An arginine on one strand of the binding site places a positive charge beside a run of valines and isoleucine, while a nearby helix carries glutamates. The target is topoisomerase II from Alteromonadaceae, possibly a single domain of it, and the binder is a nanobody. All structures and binding effects here are computed estimates that still need experimental testing.

Target sequence: MLTYYFSVSLTYEECRVLYLPKNNAVVVIEERGKRIQIPAKNLRPFVSQTGLRGRFRLQVSEDKKLLSLDRVS

Starting nanobody: QVQLVESGGGLVQAGGSLRLSCAVSGRSLDNARVGWFRQAPGKEREFVATILWSVGSTLYADSVKGRFTISRDTAKNMVFLQMNSLKIEDTALYYCAVNGELTLNGKDNPKNYNYWGQGTQVTVSS

Here is the predicted structure of the unmutated complex.
Amino acid sequence: MLTYYFSVSLTYEECRVLYLPKNNAVVVIEERGKRIQIPAKNLRPFVSQTGLRGRFRLQVSEDKKLLSLDRVS
Amino acid sequence: QVQLVESGGGLVQAGGSLRLSCAVSGRSLDNARVGWFRQAPGKEREFVATILWSVGSTLYADSVKGRFTISRDTAKNMVFLQMNSLKIEDTALYYCAVNGELTLNGKDNPKNYNYWGQGTQVTVSS
């Protein structure tokens, strides 16, 4: 199991990119600089009227399957 | 093949204005951020401004906020940097850059931009 942390701060308006028809996945830069592709659907539950904001914990299997995504602050 | 072509640089007196242009060809910008960065001799490349193409939202470095404006022309695939109230400290080689992946964070980090122009020189004199 691999664990990554990343932070995101998008306005509500910017969150539209998570719902574009072509965009099944997005990229985040985790705290050590690694680029990680995440399905957009896994971030959508965290969108609110203030946008998408927080520090997140991402856990993936050794074969790169997403196991969990949680807001930790 | 992606190409970024900057133009509009030059010599200007302090207090003056310049408008930089960046023409982007070879890809759609629908999922892109387009940013301006600058580098003075002996210094690290510095973030100036960035725009999220699909939405038009912007972010500015504190050193240029209120003086510089980034904008886009979606019909022409062009990005602009209007630079007002120029200072000697603004002297640098200015680069246009594109983050062509849908990257959500690190908006001001040049390492997250994967296409770069050759730069256009801006020189501010007293």

Numbering runs sequentially along each chain and follows no antibody scheme. In the starting model, the binder's CDR3 loop lies along a target strand, with Leu102 and Leu104 making backbone hydrogen bonds to target Val27. Binder Glu101 forms a salt bridge with that arginine, Arg35, while CDR2 rests on the target helix around Glu14 and Val17. Every swap is made in the binder, on the best design so far, called the current lead.

Problem: Binder Leu52 rests against target Glu14 and Val17, while Thr103 contacts target Val27 and Ile29 and hydrogen-bonds to Arg35. Would ordering L52I/T103S give me a better binder than I have now?

Solution: Yes, a better binder is predicted, and it becomes the current lead. Ile52 and Ser103 keep their predecessors' packing partners. Position 103 loses its bond to target Arg35, but the backbone of binder Glu101 gains one, and Val55 shifts from target Glu13 to Arg16 and Val17. A better fit on the helix may contribute, though neither swap is tested alone.

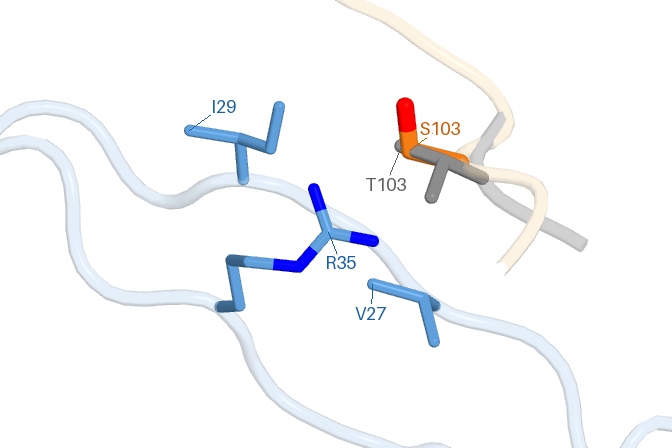
T103S beside target Val27, Ile29 and Arg35, with the old side chain in gray, the new one in orange and target residues in blue. In every panel, a dashed line is a polar contact in that particular model; the text goes by what most predictions agree on, which may be fewer bonds.

Problem: Binder Asn99 grazes target Arg35, Ser103 lies against target Val27 and Ile29, and Asn114 has no lasting contact. Does N99D/S103T/N114D improve, impair or maintain binding?

Solution: It is predicted to improve binding, and all three swaps enter the current lead. Asp114 forms a salt bridge with target Arg35, Asp99 makes no steady contact, and the restored Thr103 packs as the serine did. Binder Lys107 loses its links to target Ser9 and Glu14. The new charge pairing with the arginine plausibly outweighs that loss.

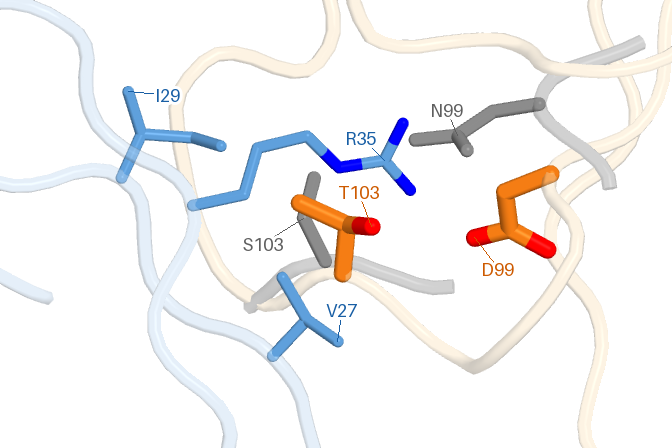
S103T and N99D with target Val27, Ile29 and Arg35.

Problem: Binder Val55 leans on target Glu14 and Arg16. Asn105 hydrogen-bonds to the target backbone at Ser7 and Ile29 and touches Val8, while Asn112 rests on target Ile29. Good or bad for binding: V55Q/N105F/N112Y?

Solution: Very bad, by prediction. No reliable bound arrangement emerges, so new contacts cannot be read. Phenylalanine cannot make the side-chain hydrogen bonds of Asn105, which may be part of the cause.

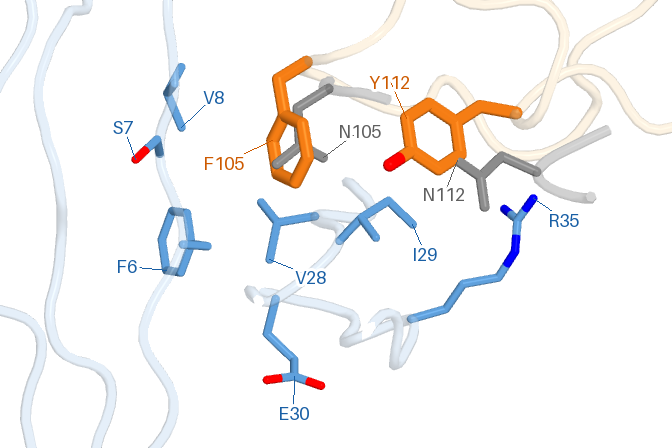
N105F and N112Y with target residues including Ser7, Val8, Ile29 and Arg35.

Problem: Binder Asn31 touches target Asn23, and Asn112 touches target Ile29. Would ordering N31Y/N112Q give me a better binder?

Solution: No, a much worse one is predicted. Tyr31 spreads over target Leu20, Lys22 and Asn23 and bonds to the Lys22 backbone, while Gln112 stays on Ile29. These contacts do not explain the drop, and they show that touching more of the target need not help.

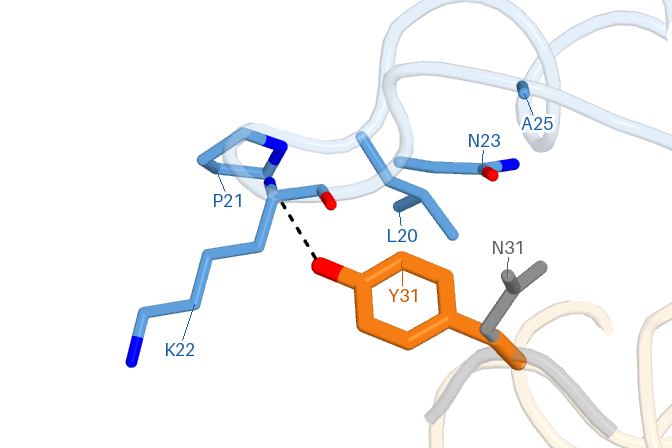
N31Y near target Leu20, Lys22 and Asn23.

Problem: Binder Asp30 only brushes target Leu20, while Asn105 links the target backbone at Ser7 and Ile29. Does D30S/N105Q improve, impair or maintain binding?

Solution: It is expected to impair binding. Ser30 remains peripheral, and Gln105 keeps the backbone bonds while also reaching target Val28. Binder Asn112 leaves target Ile29 for a hydrogen bond to Arg35, so the longer amide may fit only by nudging the rest of the loop.

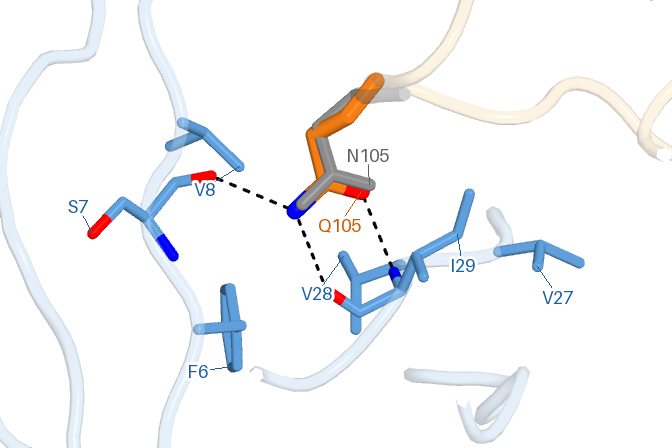
N105Q among target Ser7, Val8, Val28 and Ile29.

Problem: Binder Leu102 covers target Val17 and pairs with the Val27 backbone, and Asn112 sits on target Ile29. Good or bad for binding: L102A/N112Q?

Solution: Bad, with a large computed loss. Ala102 has no stable contact, whereas Gln112 still meets target Ile29. Removing the leucine's hydrophobic bulk probably loosens the backbone pairing too. However, N112Q also appeared in an earlier steep decline and may share the blame.

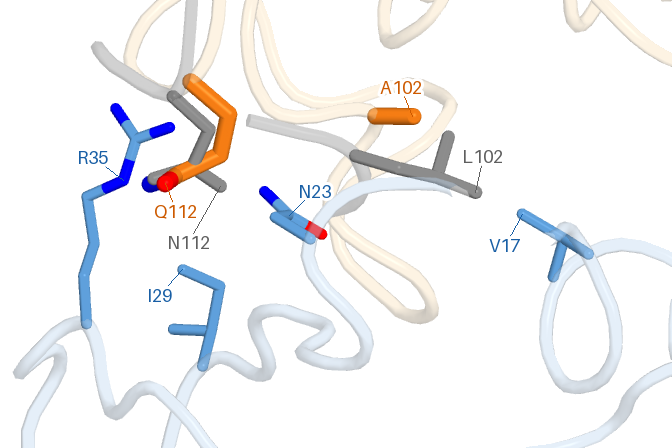
N112Q and L102A with target Val17, Asn23, Ile29 and Arg35.

Problem: Binder Ser57 hydrogen-bonds to target Glu14, and Asp114 pairs with target Arg35. Would S57T/D114N give me a better binder than the current lead?

Solution: No, the prediction is a worse binder. Thr57 touches target Glu14 without the hydrogen bond, and Asn114 lets go of Arg35. Binder Glu101 and Thr103 engage the arginine instead, but apparently do not make up for the lost polar contacts.

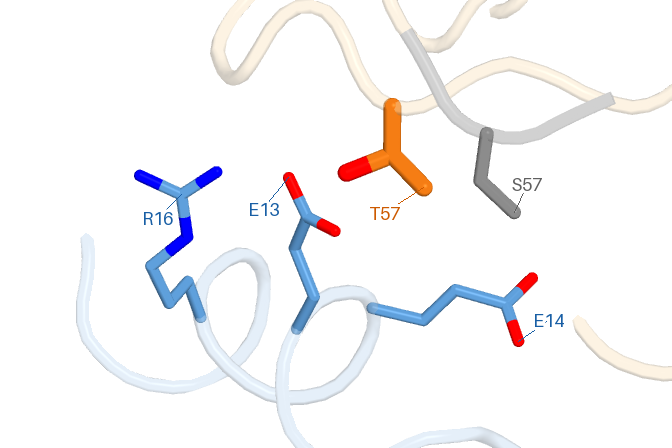
S57T beside target Glu13, Glu14 and Arg16.

Problem: Binder Asp30 skims target Leu20, and Asp114 holds the salt bridge to target Arg35. Does D30G/D114L improve, impair or maintain binding?

Solution: It is predicted to impair binding severely. Gly30 has no lasting contact, Leu114 scarcely reaches the arginine, and binder Glu101 loses a hydrogen bond to target Gln37. Leucine offers no charge to complement Arg35, a likely cost, and glycine may also loosen CDR1.

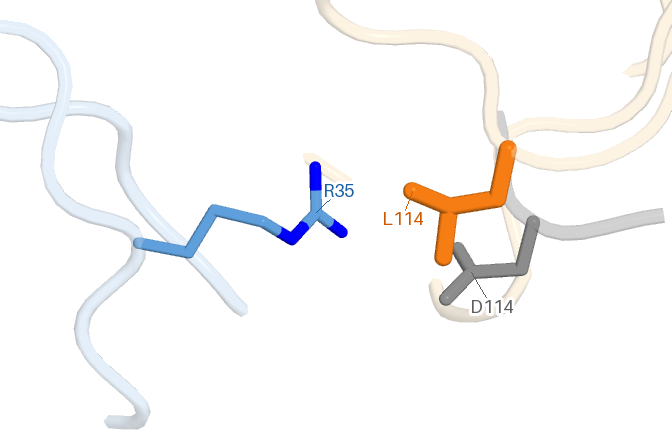
D114L next to target Arg35.

Problem: Binder Ser57 bonds to target Glu14, while Leu104 nestles among target Leu10, Val26 and Val28 and pairs with the Val27 backbone. Good or bad for binding: S57Y/L104D?

Solution: Very bad in the model, which finds no dependable placement for the nanobody. Burying a carboxylate among hydrophobic side chains is costly and is a likely cause. The bulky tyrosine could add trouble at the helix.

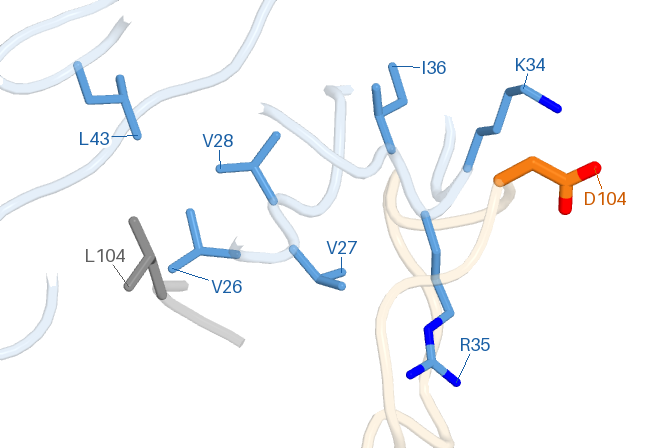
L104D, with the variant laid onto the earlier design's pose, near target Val26, Val27, Val28 and Leu43.

Problem: Binder Leu102 contacts target Val17 and the Val27 backbone, while Lys111 lightly brushes target Gly33 and Arg35. Would ordering L102I/K111R give me a better binder?

Solution: No, a worse binder is expected. Ile102 keeps the leucine's contacts and adds target Val26, and Arg111 only grazes Arg35. The contacts offer no clear explanation, although the differently branched side chain may fit less comfortably.

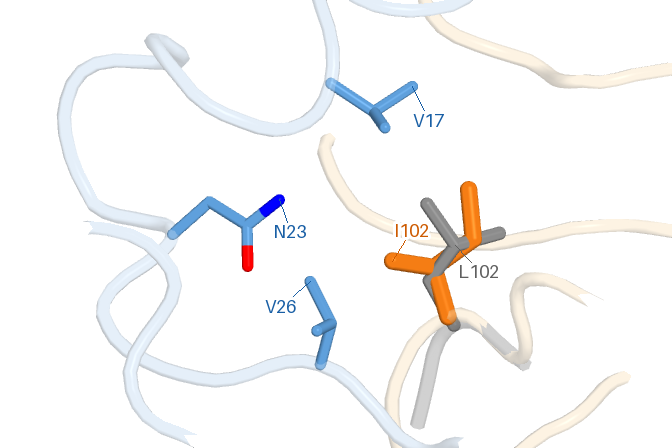
L102I with target Val17, Asn23 and Val26.

Problem: Binder Ser57 bonds to target Glu14, Leu102 lies on target Val17, and Asp114 pairs with target Arg35. Does S57R/L102V/D114N improve, impair or maintain binding?

Solution: It greatly impairs predicted binding. Arg57 touches target Glu14 but forms neither a hydrogen bond nor a salt bridge. Val102 keeps the leucine's partners, and Asn114 disengages. The same polar links vanished with S57T/D114N, which suggests they matter, and opposite charges evidently need suitable geometry to pair.

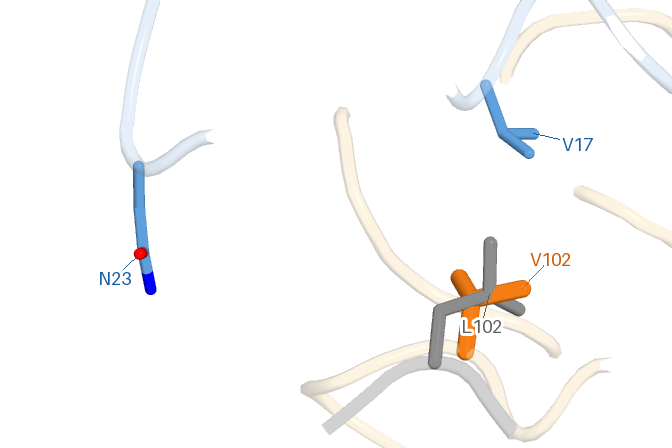
L102V beside target Val17 and Asn23.

Problem: Binder Ile52 touches target Glu14, Leu104 sits among target Leu10, Val26 and Val28, and Asn105 bonds to the target backbone at Ser7 and Ile29. Good or bad for binding: I52F/L104F/N105W?

Solution: Bad, by a wide predicted margin, and the complex cannot be modelled with confidence. Adjacent aromatic rings probably overfill the space that leucine and asparagine occupy, so hydrophobic character alone seems insufficient.

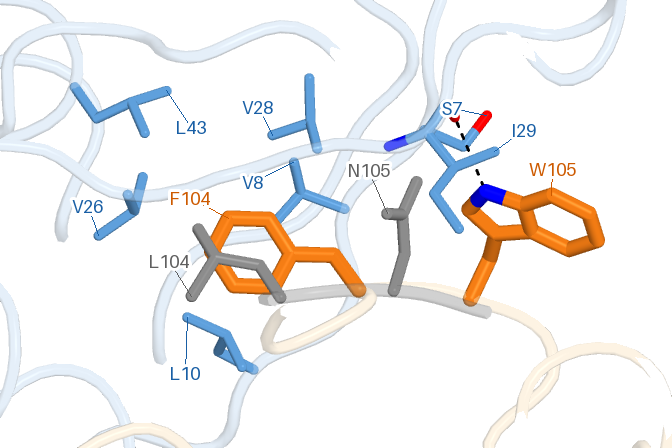
L104F and N105W with target residues including Ser7, Leu10, Val26, Val28 and Ile29.

Problem: Binder Asn31, Ile52 and Asn112 rest on target Asn23, Glu14 and Ile29, respectively. Would N31E/I52F/N112V give me a better binder than I have now?

Solution: No, it is computed to be worse. Glu31 moves to target Val17, Phe52 spans Glu14 and Val17, and Val112 stays on Ile29. Binder Val55 and Ser57 lose packing against target Arg16 and Glu14, respectively, so the larger ring may displace its CDR2 neighbours.

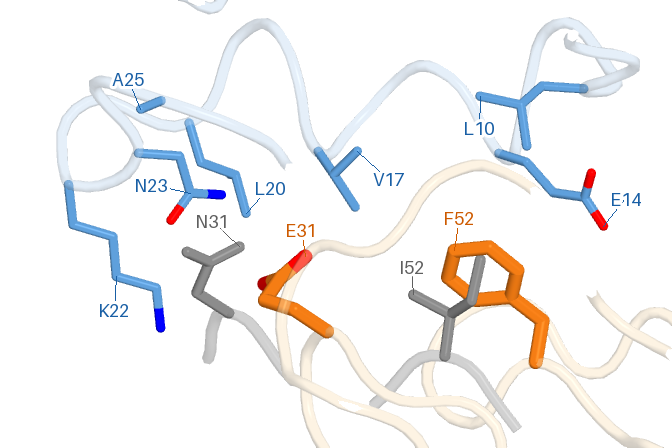
N31E and I52F near target Glu14, Val17, Leu20 and Asn23.

Problem: Binder Val55 lies against target Glu14 and Arg16, and Asn112 against target Ile29. Does V55T/N112S improve, impair or maintain binding?

Solution: It is expected to impair binding sharply. Both new side chains make only glancing contact, and binder Ser57 comes away from target Glu14. Threonine resembles valine in shape, but its hydroxyl may be less suited to the carbon stems of the helix side chains. Serine may be too short to cover Ile29.

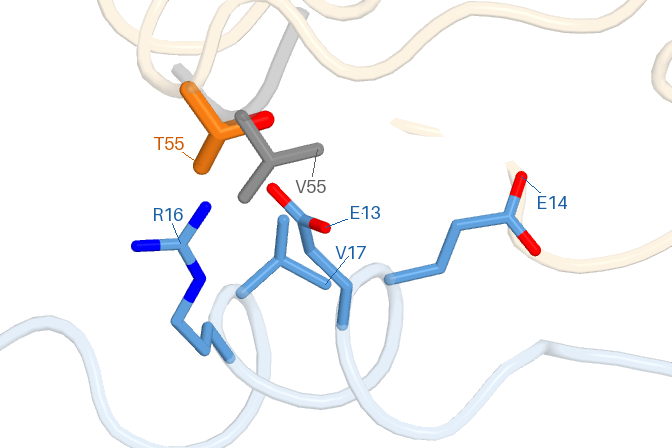
V55T with target Glu13, Glu14, Arg16 and Val17.

Problem: Binder Val55 contacts target Glu14 and Arg16, while Asn105 ties into the target backbone at Ser7 and Ile29. Good or bad for binding: V55N/N105V?

Solution: Very bad, according to the prediction, with no trustworthy bound structure. The variant puts a polar group at a packing position and a nonpolar one at a hydrogen-bonding position. Either mismatch could be responsible.

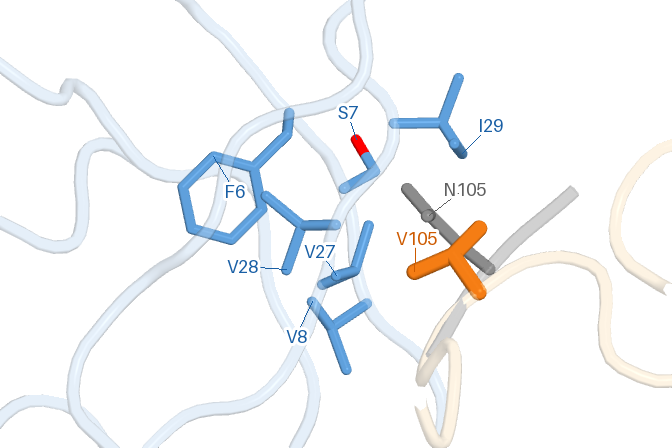
N105V near target Ser7, Val8, Val28 and Ile29.

Problem: Binder Val55 meets target Glu14 and Arg16, Asn112 meets target Ile29, and Asp114 bridges to target Arg35. Would ordering V55D/N112V/D114S give me a better binder?

Solution: No, a far worse one is predicted. Asp55 retains only target Arg16, Val112 stays on Ile29, and Ser114 gives up Arg35, which binder Glu101 takes over. Binder Ser57 also loses target Glu14. Repulsion between Asp55 and the helix glutamates may compound the loss of Asp114.

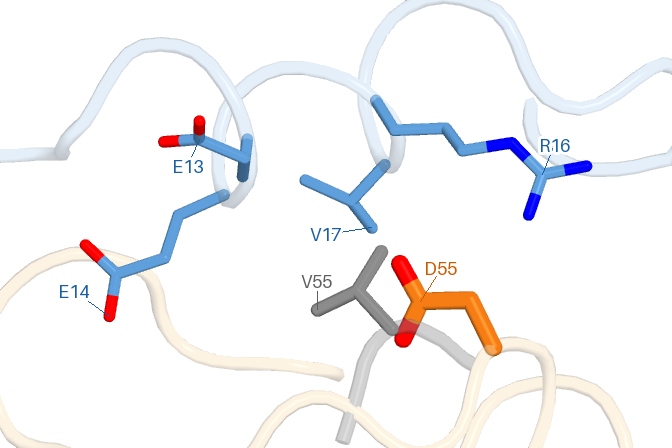
V55D beside target Glu13, Glu14, Arg16 and Val17.

Problem: Binder Ala32 has no steady contact, Ser54 skims target Arg16, Val17 and Leu20, and Thr103 covers target Val27 and Ile29. Does A32G/S54A/T103S improve, impair or maintain binding?

Solution: It impairs binding in the model. Ala54 settles on target Leu20, while Ser103 keeps Val27 but loses Ile29. Serine at 103 was part of an earlier gain, so any cost would seem to depend on its surroundings. Extra flexibility from Gly32 is another possible cause.

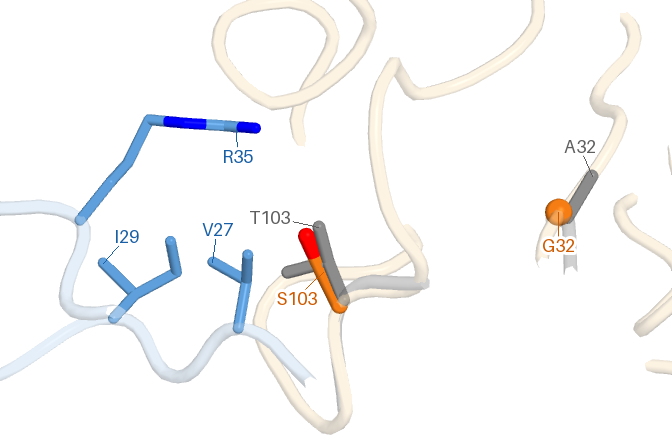
T103S and A32G with target Val27, Ile29 and Arg35.

Problem: Binder Glu101 hydrogen-bonds to target Gln37, and Leu104 fits against target Leu10, Val26 and Val28. Good or bad for binding: E101M/L104W?

Solution: Bad, with a steep predicted fall and no convincing placement on the target. Tryptophan is probably too large for the leucine's niche, in keeping with the Phe104 variant. Methionine also lacks the glutamate's ability to pair with target Gln37 or Arg35.

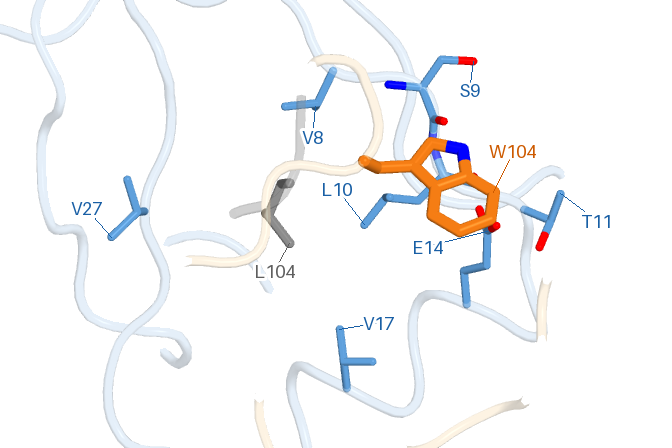
L104W, with the variant laid onto the earlier design's pose, near target Val8, Leu10, Glu14 and Val27.

Problem: Binder Ser54 makes faint contact with target Arg16, Val17 and Leu20, and Lys107 just reaches target Ser9. Would ordering S54A/K107R give me a better binder than I have now?

Solution: Yes, a better binder is predicted, and it becomes the current lead. Ala54 rests on target Leu20, while Arg107 hydrogen-bonds to the Ser9 backbone and forms a salt bridge with Glu14. Binder Asn105 loses its contact with target Val8. Arginine's broad charged group may hold its partners more steadily than lysine does. Ala54 also met Leu20 in a variant that fell behind, so its own contribution is uncertain.

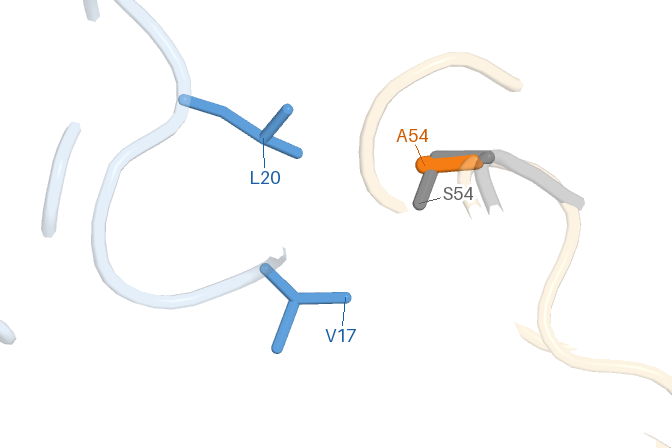
S54A beside target Val17 and Leu20.

This variant is the best design overall, carrying L52I/S54A/N99D/K107R/N114D. It is predicted to bind far better than the starting nanobody, and its interface is modelled with confidence.

Final sequence: QVQLVESGGGLVQAGGSLRLSCAVSGRSLDNARVGWFRQAPGKEREFVATIIWAVGSTLYADSVKGRFTISRDTAKNMVFLQMNSLKIEDTALYYCAVDGELTLNGRDNPKNYDYWGQGTQVTVSS

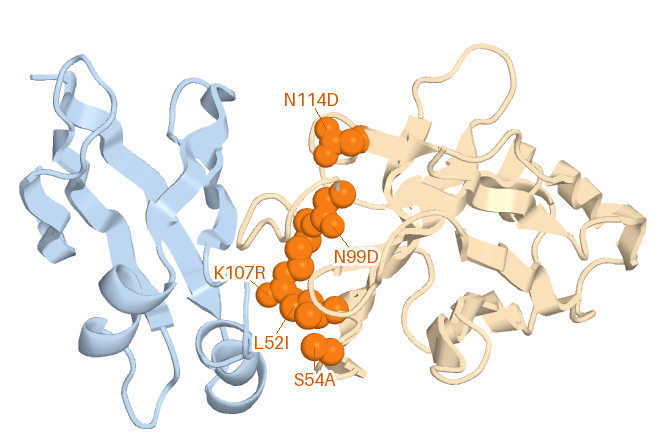
The whole final complex, with the target in pale blue, the binder in pale orange and the side chains that differ from the start as orange spheres.

What does this target want from a binder? Because the swaps came in groups, preferences at single positions are inferences. The predictions favor a CDR3 that pairs backbone to backbone with target Val27, placing Leu102 on target Val17 and Leu104 among target Leu10, Val26 and Val28. They favor the short amide of Asn105 for the target backbone at Ser7 and Ile29, with binder Thr103 and Asn112 covering the Ile29 side chain.

Around that core, they favor complementary polar groups: Asp114 for target Arg35, Glu101 for target Gln37, and Arg107 and Ser57 for target Glu14. Along the helix, modest nonpolar side chains fare best, namely binder Ile52, Ala54 and Val55.

The predictions argue against charged or aromatic residues at binder position 104, nonpolar ones at 105, polar ones at 55, and removing the acid at 114. Every variant that replaces binder Ser57, Leu102 or Asn112 also falls behind, even when the replacement is chemically similar.